Mutating a minibinder against a Hirschia STAS domain

The target was the sulfate transporter/antisigma-factor antagonist STAS protein from Hirschia, possibly just one domain of it. All structures and binding changes here are computational predictions, not experimental observations.

Target sequence: MVEELATPQLEKIIQLESRLTGRAVDSLHLFLLEKSGTDDPILIDASEVTLIDTTAIQVLLSAEKECISREKQFQNNNMSSDFIGAMTTLGLANVVDRWRDGNV

Starting binder: MEEIRKEFDKLYEKFKEKVDKVKTKEEARKLLKLMIEEETEILSKLFSMPEEERAEEVIELMRYILNKSDELFKELLKKIS

Folding the sequences together gives this model.
Amino acid sequence: MVEELATPQLEKIIQLESRLTGRAVDSLHLFLLEKSGTDDPILIDASEVTLIDTTAIQVLLSAEKECISREKQFQNNNMSSDFIGAMTTLGLANVVDRWRDGNV
Amino acid sequence: MEEIRKEFDKLYEKFKEKVDKVKTKEEARKLLKLMIEEETEILSKLFSMPEEERAEEVIELMRYILNKSDELFKELLKKIS
């Protein structure tokens, strides 16, 4: 019966959809914009992503940059192999390394 | 808001010219990374705006930027693949 106390203060993890294309990118964008107006950290789980548009990656990068500027936590350290592959194709392997480390 | 849009429009025209001149996969990858990095700077300014002020205008401008950028990204991705 100890579990119920975690919910009010538990940081919400944003579970990315498996297909981040088209309207799913729009939904992600609006959600992150709403979060940027709050003190809430942005914690991403990209483990189920199988397909991702470049625009979704841009939205995530922009959210990370905003978090850094406001000294808010940004975390995206649970990426699927398809997500990592897409980032690598775009020449963003340095970002993958940064997000994978999370701690450095 | 008009300042940010003008900043993006200048950047878009600069990148459009470069995309048209890309000849190799290596050049396309470098340009793609540069575009993402520079546009991230512009997009991050929109995330910093107060949510209760002009939220619709911010959303529309972000969509404008993302849609225009996607046109150039798709062109470059064809050259990489």

The 81-residue binder met a largely helical surface with its second and third helices. On helix 2, Leu32 and Ile36 lay against the target's Leu90, Glu39 hydrogen-bonded to its Gln58, and Glu41 formed a salt bridge with its Lys65. Phe47 nestled among the target's Leu32, Leu33, Ser62 and Glu66. Helix 3 ran from the target's Leu33 and His29 to its Thr55 and Thr54. Each mutant was compared with its parent, the best design up to that point.

1. When introduced into this binder, K14R had no appreciable effect on predicted binding. Position 14 sits on helix 1, where neither lysine nor arginine made steady contact with the target. The parent was kept.

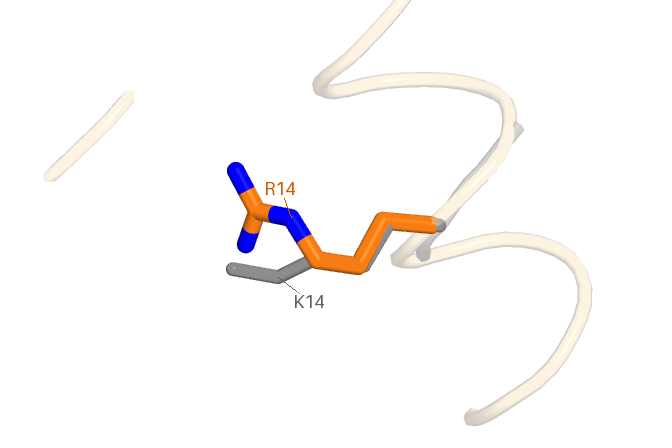
K14R, with no target residue near enough to draw; close-ups show old side chains in gray, new ones in orange and target residues in blue. Throughout, dashed lines are the polar contacts of just the one model drawn; the text goes by what most predictions agree on, which may be fewer bonds.

2. Here's the takeaway for S44A, R54K, V58A and I59V together: predicted binding improved. Ala44 kept serine's contact with the target's Lys65, and loop position 54 stayed clear of the target. On helix 3, Ala58 only grazed the target's Leu33 and His29, while Val59 traded its Leu30 and Leu33 for His29, which the binder's Phe47 now reached too. Smaller side chains may have let the surfaces settle together, though no single mutation can take the credit. This became the parent.

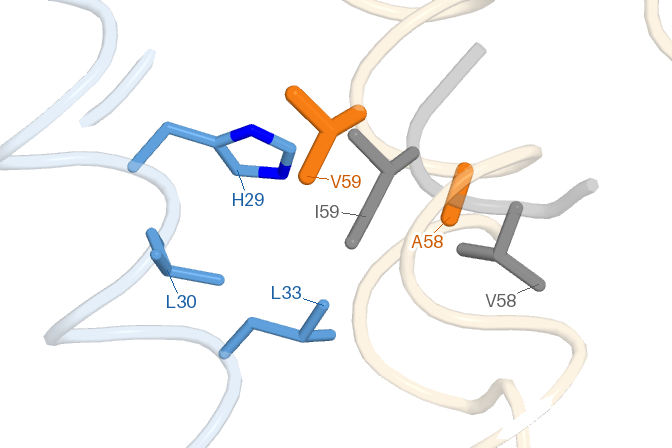
I59V and V58A with the target's His29, Leu30 and Leu33.

3. The E56Q mutant's predicted affinity stayed level with the parent's. Removing this charge from helix 3 changed little, plausibly because neither side chain engaged the target. It was not carried forward.

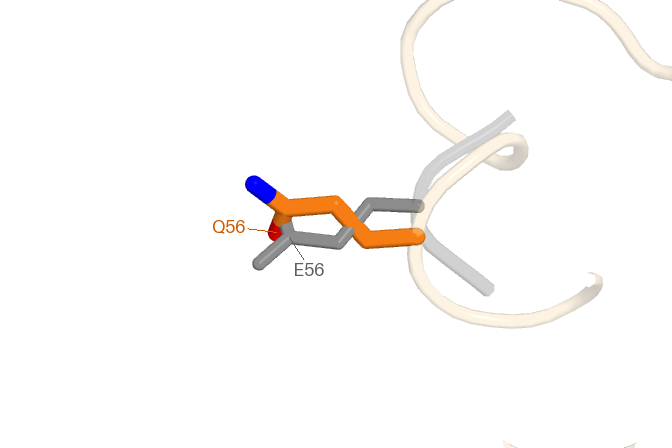
E56Q, with no target residue close enough to show.

4. Now, when it came to F47Y with V59F, modelled binding got worse. Tyr47 kept most of phenylalanine's contacts but lost the target's His29, while Phe59 touched both His29 and Leu30. An added hydroxyl and a bulky new ring may have crowded this patch, but their effects could not be separated. Both were dropped.

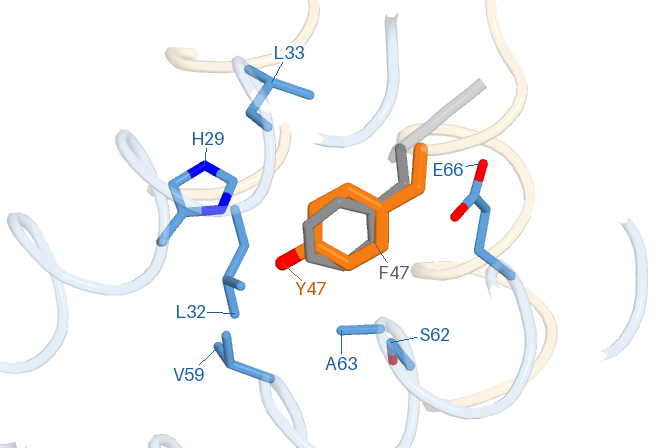
F47Y with the target's His29, Leu32, Leu33, Val59, Ser62, Ala63 and Glu66.

5. Introducing I36L impaired predicted binding. On helix 2, isoleucine had lain against the target's Leu90 and Leu92; leucine kept Leu92 but shifted toward Gln58 and Leu61. Moving the side chain's branch point may have spoiled the hydrophobic fit in this parent, which stayed in place.

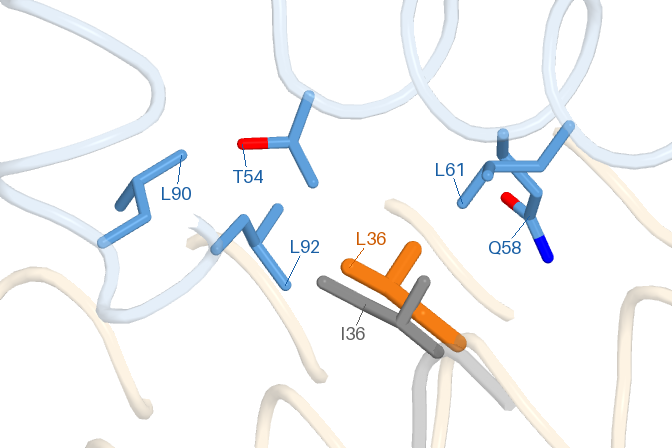
I36L with the target's Thr54, Gln58, Leu61, Leu90 and Leu92.

6. The takeaway for M62Q plus F73Y: computed binding held steady. Both helix 3 residues kept their neighbors and added a hydrogen bond, Gln62 to the target's His29 and Tyr73 to its Gln58. Such bonds may only repay the cost of taking polar groups out of water. Neither mutation was kept.

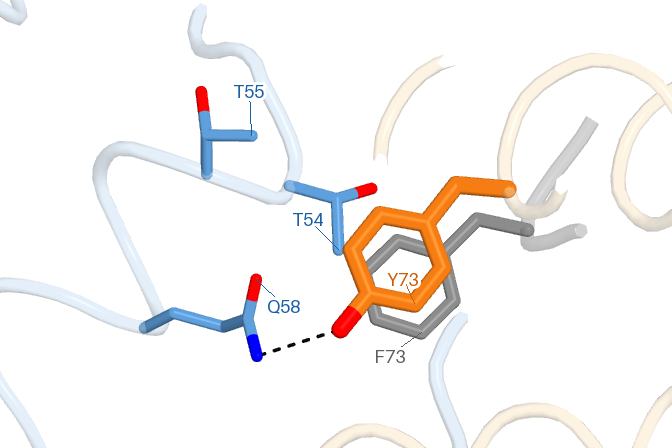
F73Y with the target's Thr54, Thr55 and Gln58.

7. With M62G and E71V, predicted affinity rose above the parent's. Methionine had rested on the target's His29, which glycine hardly reached, and position 71, also on helix 3, made no steady contact either way. Helix 2 gained contacts, however: Lys33 with the target's Leu92, and Thr40 and Ala44 with its Ser62. Others were lost around the target's His29 and Lys65. The binder may have reseated itself, though neither mutation was tested alone. The pair was carried forward.

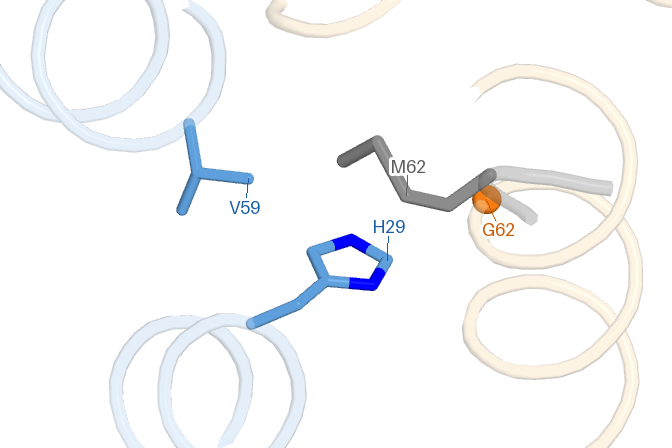
M62G with the target's His29 and Val59.

8. As for D70S, modelled binding got worse. Asp70, on helix 3, lay against the target's Thr55 and near its Asp53, a like charge. Serine removed that apparent repulsion but only brushed either residue, suggesting that aspartate's fit mattered more than the charge penalty. Asp70 stayed.

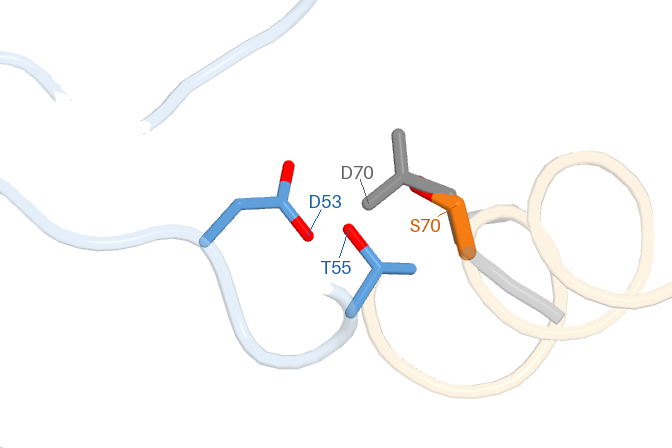
D70S with the target's Asp53 and Thr55.

9. Placed in the same parent, D70L severely impaired predicted binding. Leucine still touched the target's Thr55, but the binder's Ile36 lost the target's Thr54, Leu66 lost its His29, and Thr40 lost a backbone hydrogen bond with its Ser62. Together with the serine result, this suggested that the site preferred aspartate's particular size and polarity. The mutant was discarded.

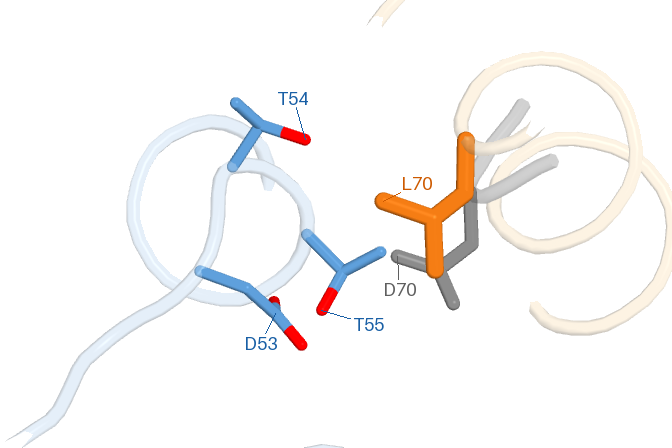
D70L with the target's Asp53, Thr54 and Thr55.

10. The verdict on A55N: predicted binding improved. Neither residue at this loop position held a contact with the target. Next door, though, Lys54 now touched the target's Leu33 and hydrogen-bonded to its Ser36, while Phe47 regained its His29. Asparagine may have helped indirectly by reshaping the loop. This became the parent.

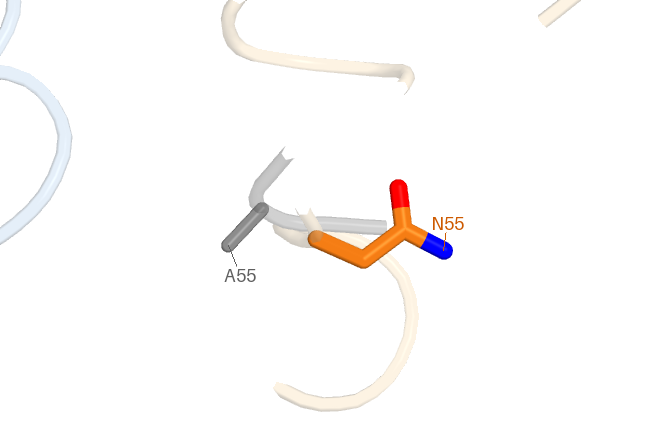
A55N, with no target residue within drawing range.

11. The T40S and L66Y mutant's computed affinity sank below the parent's. On helix 2, Ser40 kept threonine's backbone hydrogen bond with the target's Ser62 but no longer packed against that residue. On helix 3, Tyr66 retained leucine's partners, reached the target's Val25 and hydrogen-bonded to its Asp26. Meanwhile, the binder's Glu39 lost its bond to the target's Gln58, and Ile36 and Phe73 each lost a neighbor. The larger ring or the missing methyl may have disturbed the fit. Neither was kept.

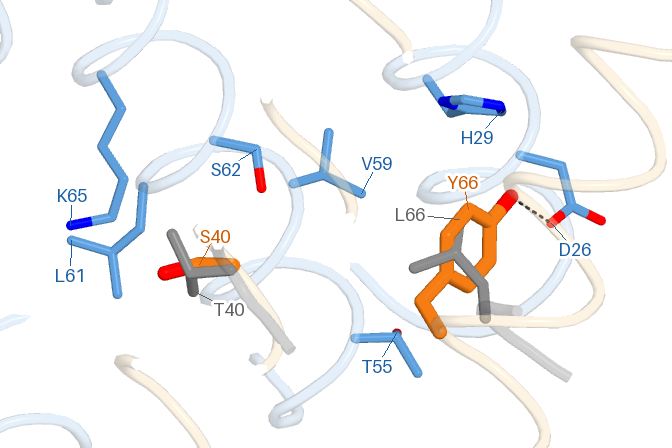
L66Y and T40S with the target's Asp26, His29, Thr55, Val59, Leu61, Ser62 and Lys65.

12. When it came to E41D, predicted binding stayed about where it was. The shorter acid on helix 2 gave up packing against the target's Lys65 but kept the salt bridge, so charge seemed to matter more than length. Glu41 remained.

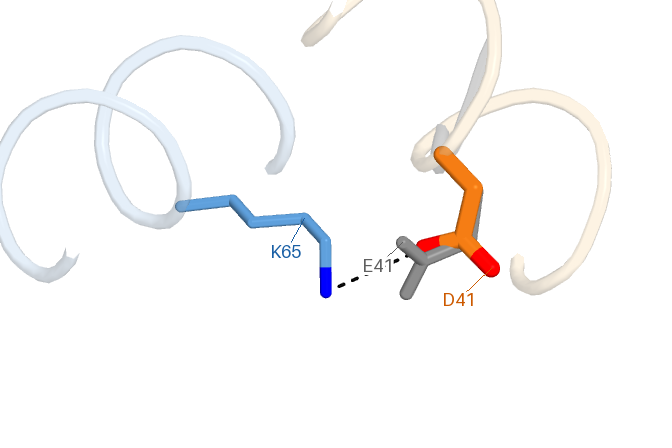
E41D with the target's Lys65.

13. In this binder, E39Q had little effect on modelled binding. Glutamate on helix 2 had hydrogen-bonded to the target's Gln58, whereas glutamine only skimmed it. That bond apparently contributed little, and the parent stood.

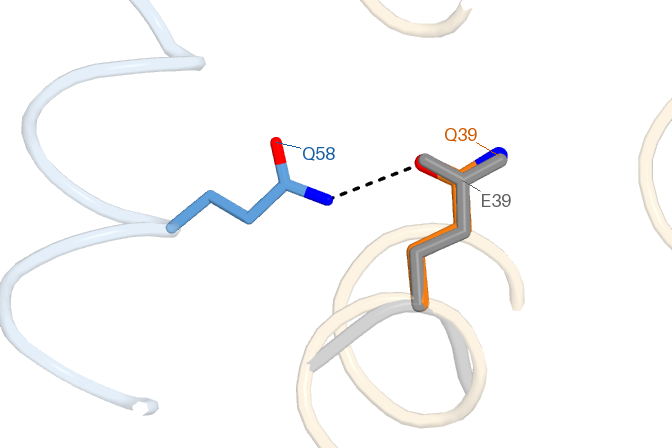
E39Q with the target's Gln58.

14. Here's the takeaway for E51Y with L66P: predicted binding deteriorated sharply. Loop residue Glu51 had grazed the target's Gly37, and Leu66 had covered its His29, Thr55 and Val59. The mutant could not be placed reliably, so its contacts were unknown. Proline disrupts a helix's backbone hydrogen bonding, making it the likelier cause, though this was not isolated. Both were rejected.

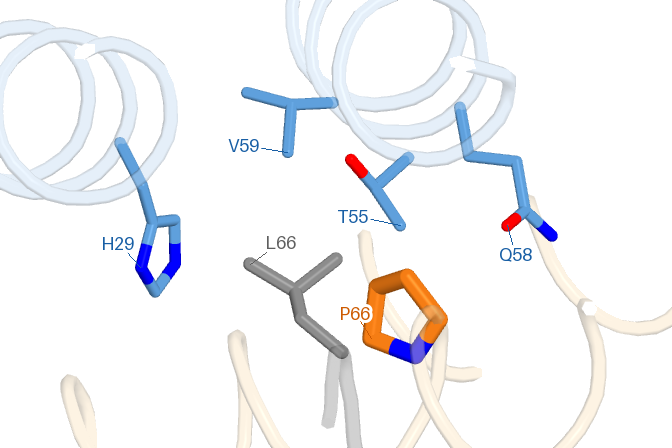
L66P with the target's His29, Thr55, Gln58 and Val59.

15. Retried on the newer parent, I36L left predicted affinity roughly level. Leucine kept the target's Thr54 and gained Gln58, but lost Leu90 and Leu92. The contacts did not explain why this cost less than before. Ile36 stayed.

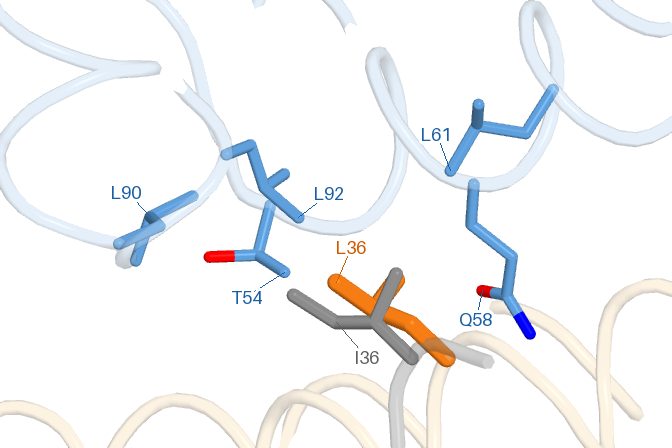
I36L beside the target's Thr54, Gln58, Leu61, Leu90 and Leu92.

16. Now, when it came to retrying K14R, predicted binding got better. Position 14 still made no steady contact with the target, so the contacts offered no explanation, and the earlier neutral result argued against a general benefit. The mutation was kept.

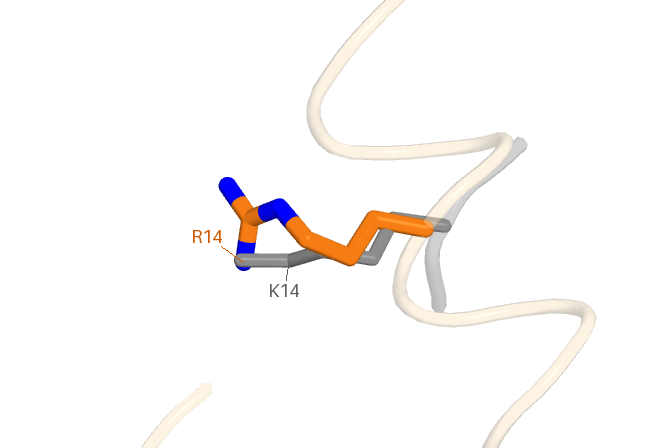
K14R, with no target residue near enough to appear.

Mutant 16 was the best design overall, carrying K14R, S44A, R54K, A55N, V58A, I59V, M62G and E71V. Its predicted binding was far better than the starting design's, and its interface was modelled with confidence.

Final binder: MEEIRKEFDKLYERFKEKVDKVKTKEEARKLLKLMIEEETEILAKLFSMPEEEKNEEAVELGRYILNKSDVLFKELLKKIS

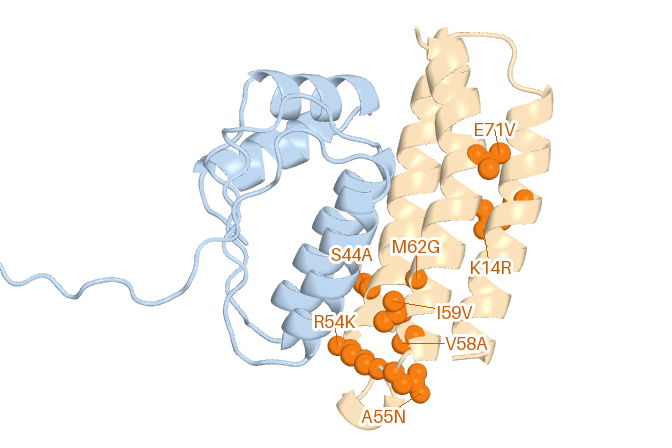
The final complex, with the target in pale blue, the binder in pale orange and side chains that differ from the start as orange spheres.

So what does this target want? The predictions favor a hydrophobic, closely fitting binder: Leu32 and Ile36 against the target's Leu90, Phe47 across the patch around its Leu33 and Ser62, Leu66 over its His29, Thr55 and Val59, and an aromatic ring at 73 beside its Thr54. Polar support comes from Thr40 near the target's Ser62, an acid at 41 facing its Lys65, Lys54 reaching its Ser36, and Arg63 pairing with its Asp26. Aspartate is favored at 70 despite the nearby like charge.

Small residues at binder positions 44, 58, 59 and 62 are also favored, although they only arrived in combinations. The predictions argue against serine or leucine at 70 and, less directly, against proline in helix 3 or added bulk at 47, 59 and 66. An extra hydrogen bond was no guarantee of stronger predicted binding.